The target is the bacterial ribosomal silencing factor RsfS: MTLTKDIANLAIDKKAEKVVSIDLKGLTSITDHFLICSADTDVQIKAIADNIRKNTLTKPAKIEGYEKMNWIILDYIDVVVHIFKTIERDYYNLEKLWGDGKIITYSENDN

The starting design is a minibinder of 82 residues: QMTKKQRKIARRVLILMMLMQKGDDKNIKKLKKITKKIEKIKSVKKLEKLKKIVEKKKKKWLEEGGLEPVDFDDIDFEELIN

Predicted starting complex, target first:
């Protein structure tokens, strides 16, 4: 129903790993949610990003990271999507930076 | 509360800063403090100034291979907030 859940389902469709969202309301006014996921290969990272940006009703205002495919960011203004190569996810550690927010984990059969 | 225009610029600044940092405990603590300072910058002109500074740091960071975390300690946030 929400943009965040739609994005999570689109990531799962392309077999993204550890799909989580963090509710940032109350922690910062810069954005409302992060959606974070990961995958092991450049091909899978691109497939996840492309599936999300092509199949959401709104389009991202800004995209970063297509050059290196180690961390793609899709900026939907109120939701910022982070698609990491698995090893880079641990290096940048955004979940620790924002871990005071409410975290939701998404799986394939959850609505 | 930030306006839509303020949020757009601040979000870009924060994204660029996160891109150039390692996620260890020291940098996480710094980024939390920086985020609070960015939220205090109400002038769109000063937010745009900060964005230009951080974009120049990203350009240099990429030219140097994009491997070492960037130091933001040289940014005078008090001047920007005032």
């Amino acid at each position: 129903m929400t943009l965040t859940k739609d994005i999570a389902n689109l990531a799962i469709d392309k077999k993204a790993e550890k799909v989580v969202s963090i509710d940032l309301k109350g922690l910062t006014s810069i954005t409302d949610h992060f959606l974070i996921c990961s995958a092991d290969t450049d091909v899978q990272i691109k497939a996840i990003a492309d599936n999300i940006r092509k199949n959401t009703l709104t389009k991202p205002a800004k995209i970063e990271g297509y050059e290196k495919m180690n961390w793609i960011i899709l900026d939907y203004i109120d939701v910022v999507v982070h698609i990491f190569k698995t090893i880079e996810r641990d290096y940048y550690n955004l979940e620790k930076l924002w871990g005071d927010g409410k975290i939701i984990t998404y799986s394939e059969n959850d609505n | 509360q930030m306006t839509k225009k303020q949020r757009k610029i601040a979000r870009r600044v924060l994204i660029l800063m996160m891109l150039m940092q390692k996620g260890d405990d020291k940098n996480i603590k710094k980024l939390k403090k920086i985020t609070k300072k960015i939220e205090k910058i109400k002038s769109v002109k000063k937010l745009e100034k900060l964005k230009k500074i951080v974009e120049k740091k990203k350009k240099k960071w990429l030219e140097e291979g994009g491997l070492e975390p960037v130091d933001f300690d040289d940014i005078d946030f008090e001047e920007l907030i005032n």

The site on RsfS combines hydrophobic and acidic surfaces. Target helices supply Tyr91, Leu94, Leu97 and Trp98, strands supply Glu64, Trp71, Ile73 and Asp75, and loops add Ser29, Ile30, Asp32 and Asp78. The binder meets them mainly with its first two helices and the loop between them.

All structures and binding outcomes described here come from computation, not from experiment. Each mutant is made from the best design so far, called the reference, and compared with it.

What happens when Arg7, in the binder's first helix, is changed to Asn?

Prediction: The mutant scores about level with the starting design, which remains the reference. Arg7 forms salt bridges with target Asp32 and Asp78 and a hydrogen bond to the backbone of target Ser29. Asn gives up the salt bridges but bonds to the target backbone at both Ser29 and Ile30. Elsewhere, binder Lys32 gains a salt bridge with target Asp100, so gains may offset losses.

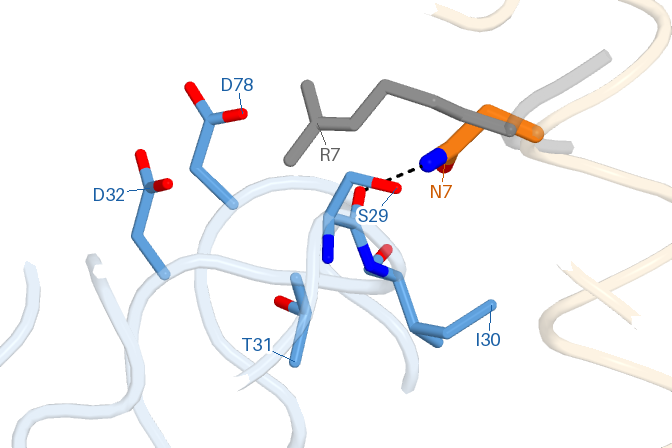
Binder Arg7 (gray) to Asn (orange), with target residues including Ser29, Ile30, Asp32 and Asp78 in blue. Here and below, any dashes link polar atoms that lie close in one sampled model; some don't hold up in repeat predictions, and the text doesn't count them.

How does Pro69 to Tyr, in a binder loop, affect the design?

Prediction: The mutation is predicted to be neutral and is not kept. Pro69 only grazes target Tyr91, and the tyrosine finds no lasting partner on the target. An aromatic ring probably has little to offer without a surface to rest against.

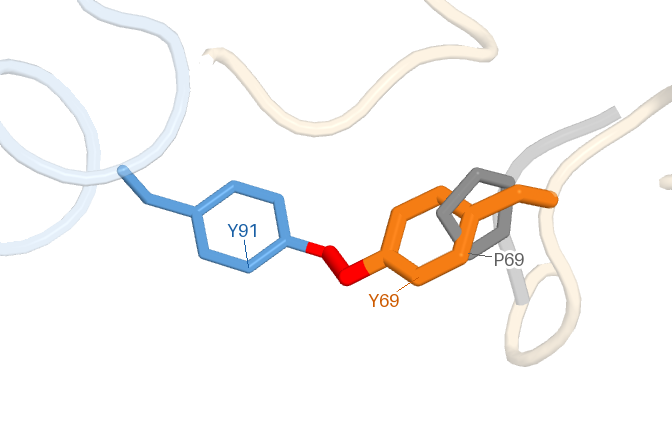
Binder Pro69 to Tyr, shown with target Tyr91.

What follows from Gly65 to Asp, also in a binder loop?

Prediction: Affinity is expected to stay about the same, and the reference is unchanged. Gly and Asp alike make only marginal contact with target Lys68. The new carboxylate could in principle pair with that lysine, but no salt bridge appears in the model.

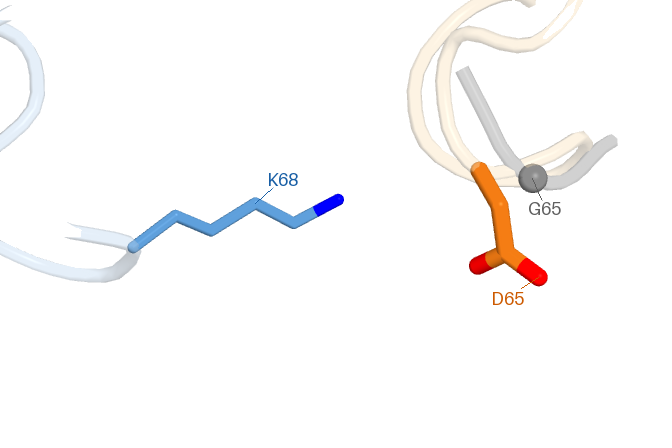
Binder Gly65 to Asp, shown with target Lys68.

How does the binder fare with Leu19 to Arg in its first helix?

Prediction: This mutant is predicted to bind far better and becomes the reference. Leu19 lies against target Trp71 and makes a hydrogen bond through its backbone to target Tyr92. Arg preserves these contacts and adds a salt bridge with target Glu64, a hydrogen bond to the Trp71 backbone and packing against target Ile73. Binder Lys58 loses its own salt bridge with Glu64.

Arginine probably suits this mixed surface because its long hydrocarbon stem can pack much as leucine does, while its charged tip reaches polar partners that leucine cannot use.

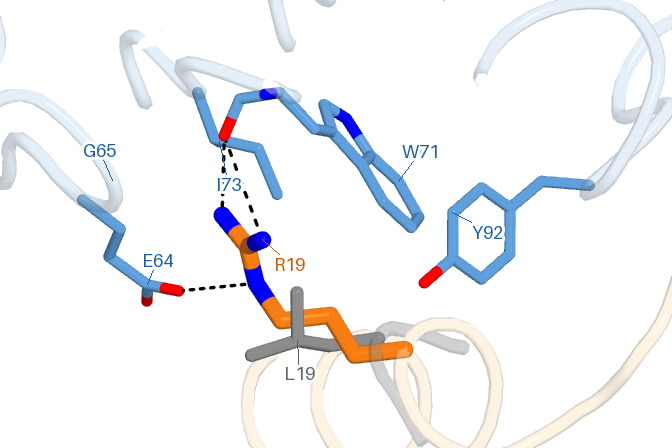
Binder Leu19 to Arg, shown with target Glu64, Trp71, Ile73 and Tyr92.

What is the effect of Leu31 to Met in the binder's second helix?

Prediction: The mutation is expected to enhance affinity, and it joins Arg19 in the reference. Both side chains rest against target Leu97, so the contacts alone do not explain the gain. Flexible, unbranched methionine may simply fit that surface more closely.

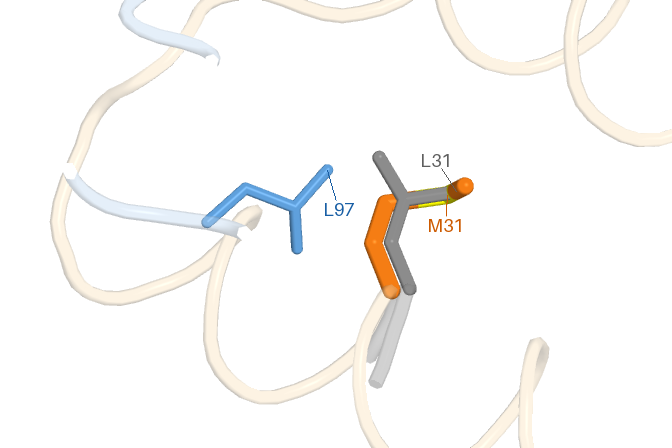
Binder Leu31 to Met, shown with target Leu97.

What does Leu67 to Lys do in a binder loop?

Prediction: The mutant performs much like the reference in silico, so Leu67 stays. Either residue has only a glancing contact with target Tyr91. The position seems too peripheral for an exchange of hydrophobic for charged to matter.

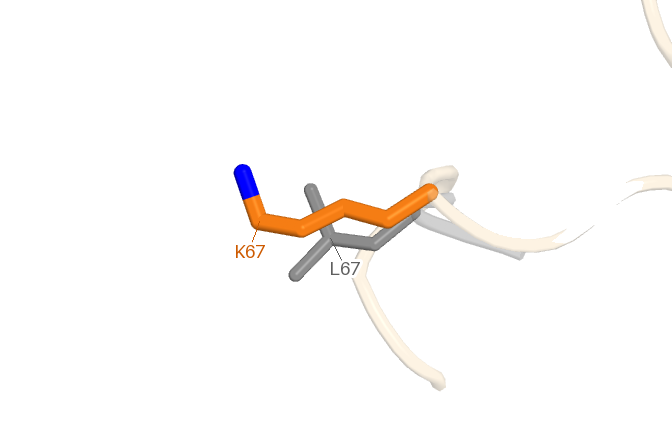
Binder Leu67 to Lys, with no target residue near enough to be drawn.

How does Lys22 to Trp, in the loop between the binder's first two helices, compare with the reference?

Prediction: It scores below the reference and is dropped. Lys22 leans against target Tyr91, and so does Trp, which leaves the decline without a clear cause in the contacts. The rigid indole may be harder to accommodate here than a flexible lysine chain.

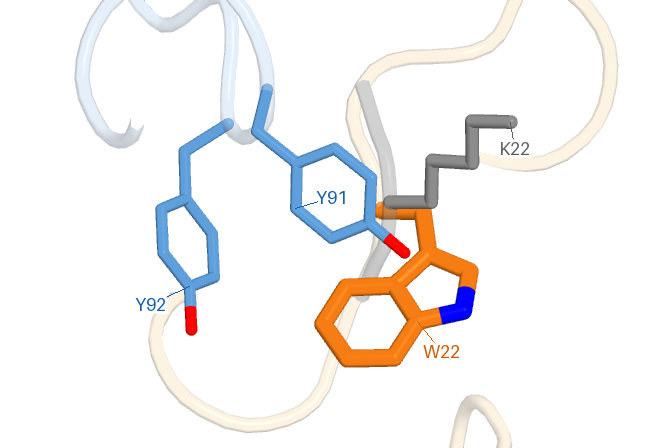
Binder Lys22 to Trp, shown with target Tyr91 and Tyr92.

What comes of Gly23 to Ser in the same binder loop?

Prediction: This change is expected to reduce affinity, so Gly23 is retained. The glycine backbone makes hydrogen bonds to the backbone of target Tyr91 and to target Asn93. Ser keeps the Tyr91 bond, adds one to the backbone of target Tyr92 and presses against Tyr92 and Asn93. However, the Asn93 hydrogen bond disappears, as does the contact between binder Arg19 and target Ile73. Even a small side chain may disturb a loop that approaches the target this closely.

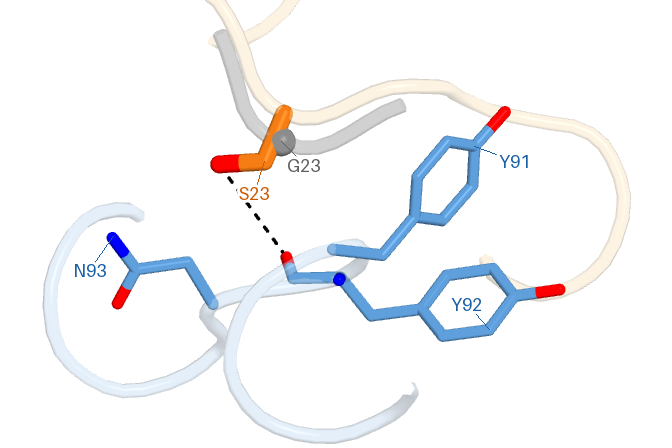
Binder Gly23 to Ser, shown with target Tyr91, Tyr92 and Asn93.

What happens with Leu14 to Lys in the binder's first helix?

Prediction: The mutation is predicted to be strongly deleterious and is discarded. Leu14 sits against target Ile30 and Trp98. Lys holds on to Ile30 and makes a hydrogen bond to target Ser29, but loses Trp98. Binder Arg7 also loses its salt bridges with target Asp32 and Asp78. The likely problem is a charge placed among hydrophobic groups, where a hydrogen bond does not repay the cost of shedding water.

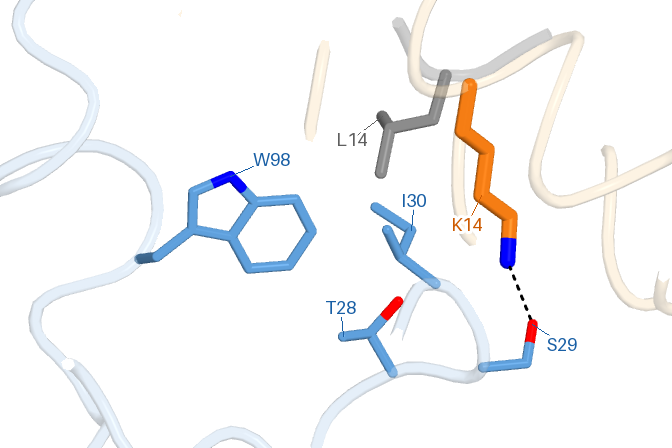
Binder Leu14 to Lys, shown with target Ser29, Ile30 and Trp98.

How does the design respond to Arg7 to His in the binder's first helix?

Prediction: The mutant underperforms in silico, and Arg7 stays. His retains the hydrogen bond to the backbone of target Ser29 but, being shorter and mostly uncharged, forms no salt bridge with target Asp32 or Asp78. That loss cannot be the whole explanation, since Asn was tolerated in the starting design. His may lack compensation such as the bond Asn made to the backbone of target Ile30.

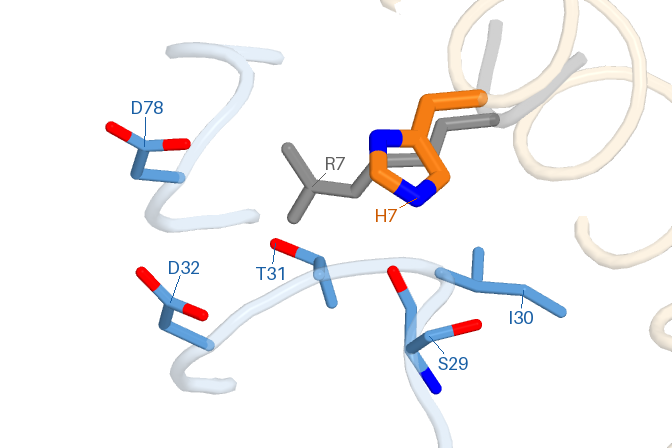
Binder Arg7 to His, shown with target Ser29, Ile30, Asp32 and Asp78.

What is the effect of Arg7 to Asp at that same binder position?

Prediction: Binding is predicted to be worse, and the reference stands. The salt bridges and the backbone hydrogen bond all vanish, leaving only faint contact with target Ser29. A negative charge is also probably unwelcome near target Asp32 and Asp78.

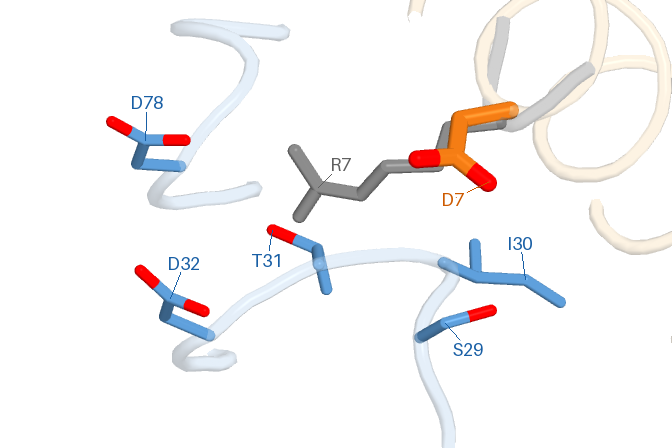
Binder Arg7 to Asp, shown with target Ser29, Asp32 and Asp78.

What follows from Leu14 to Met in the binder's first helix?

Prediction: The mutation is predicted to be beneficial and is carried forward with Arg19 and Met31. Like Leu, Met contacts target Ile30 and Trp98. Elsewhere, binder Ile28 gains contact with target Asn93, and binder Glu39 gains packing and a hydrogen bond with target Ser29. Set beside the Lys result, this suggests that a long, flexible chain helps here provided it is nonpolar.

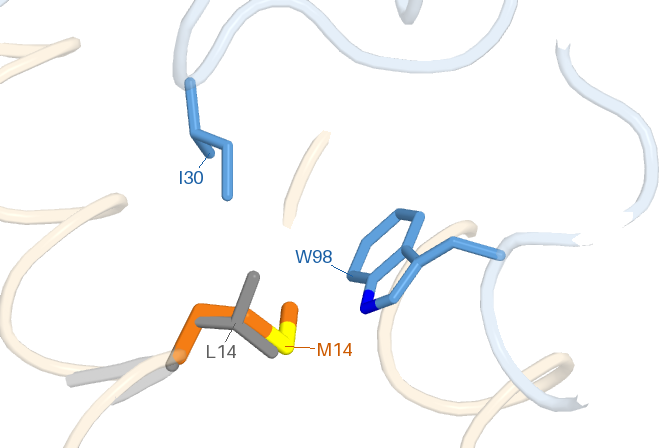
Binder Leu14 to Met, shown with target Ile30 and Trp98.

How does Arg19 to Phe in the binder's first helix turn out?

Prediction: It scores far below the reference, which keeps Arg19. The ring makes broad contact with target Glu64, Tyr66, Trp71 and Ile73, but cannot reproduce arginine's salt bridge with Glu64 or its hydrogen bond to the Trp71 backbone. Binder Lys58 pairs with Glu64 again without rescuing the design. Since Leu and Phe both fall well short of Arg, the polar tip appears to matter more than added packing.

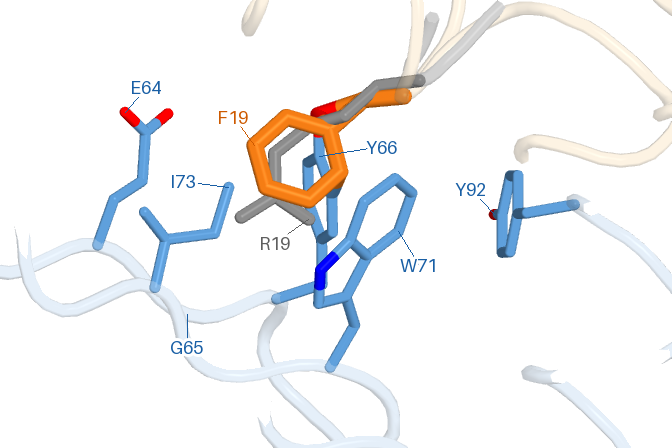
Binder Arg19 to Phe, shown with target Glu64, Tyr66, Trp71 and Ile73.

What does Met18 to Ile do in the same binder helix?

Prediction: The change is expected to reduce affinity sharply and is not adopted. Met18 nestles against target Leu94, Leu97 and Trp98. Ile keeps those partners and adds target Trp71, but binder Met14 loses contact with Trp98, and binder Lys32 loses its salt bridge with target Asp100. Isoleucine branches next to the backbone, and that bulk may shift how the helix sits, at the expense of its neighbours.

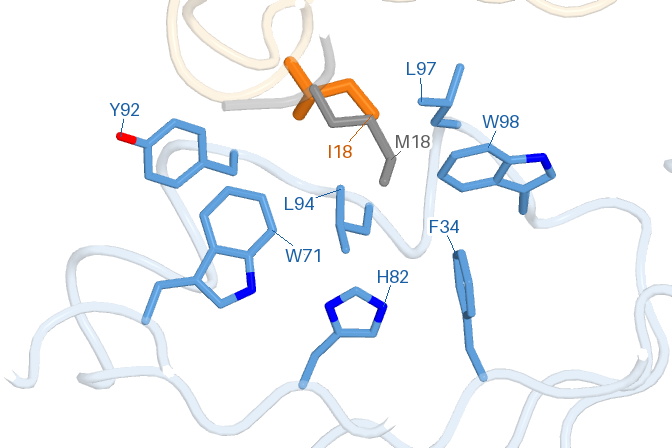
Binder Met18 to Ile, shown with target Trp71, Leu94, Leu97 and Trp98.

How does the binder fare with Ala10 to Leu in its first helix?

Prediction: The effect is predicted to be neutral, so Ala10 remains. Ala scarcely reaches target Ile30, whereas Leu settles against it. Meanwhile binder Met31 loses contact with target Leu97, and the two changes may cancel.

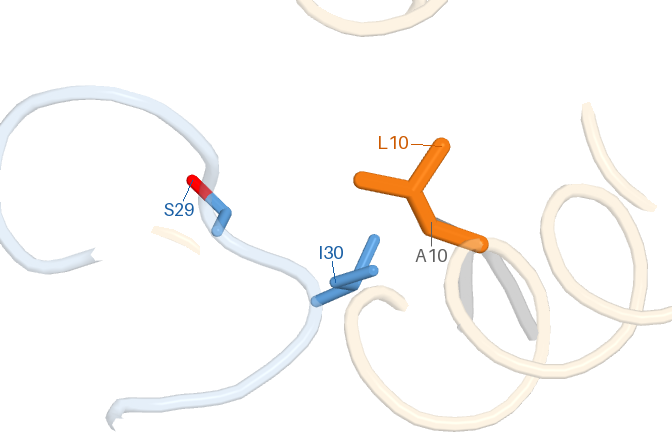
Binder Ala10 to Leu, shown with target Ser29 and Ile30.

What comes of Arg7 to Lys in the binder's first helix?

Prediction: Little change in affinity is expected, and the reference keeps Arg7. Lys lies against target Ser29 without arginine's backbone hydrogen bond or its salt bridges to target Asp32 and Asp78, while binder Arg19 gains packing against target Glu64. As with Asn, those salt bridges appear dispensable. A positive charge may still suit this acidic region without direct pairing.

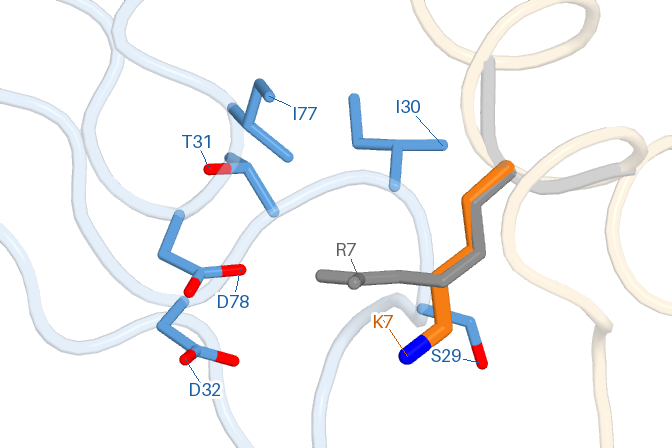
Binder Arg7 to Lys, shown with target Ser29, Asp32 and Asp78.

The best design overall combines Leu14 to Met, Leu19 to Arg and Leu31 to Met. It is predicted to bind far better than the starting design, and its interface is modelled with confidence.

Its sequence is: QMTKKQRKIARRVMILMMRMQKGDDKNIKKMKKITKKIEKIKSVKKLEKLKKIVEKKKKKWLEEGGLEPVDFDDIDFEELIN

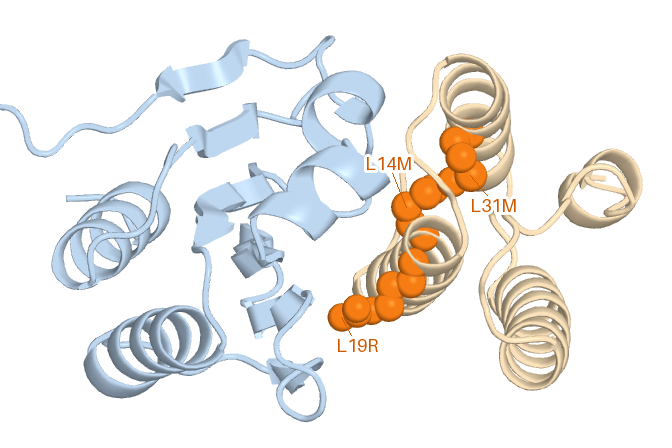
The final complex, with the target in pale blue, the binder in pale orange and binder Met14, Arg19 and Met31 as orange spheres.

Against RsfS, the predictions favor a hydrophobic centre bordered by complementary charges. Binder Met14, Met18 and Met31 cover target Ile30, Leu94, Leu97 and Trp98, and at each position flexible, unbranched methionine outperforms the alternatives tried in silico. Binder position 19 does best with arginine, which packs against target Trp71, bonds to its backbone and pairs with target Glu64. Binder Arg11, Arg12, Asp25 and Lys32 form further salt bridges with target Asp75, Glu64, Lys96 and Asp100, respectively, although no mutant tests them directly.

Near the target's acidic loops, binder position 7 accepts Arg, Lys or, in the starting design, Asn, but fares worse with His or Asp. Beside target Tyr91, the predictions prefer binder Lys22 to Trp and Gly23 to Ser, so both are best left as they are. The changes tried at binder positions 10, 65, 67 and 69 make little difference. The largest predicted penalties, and so the changes most worth avoiding, come from lysine at binder position 14, isoleucine at 18 and a purely hydrophobic side chain in place of Arg19.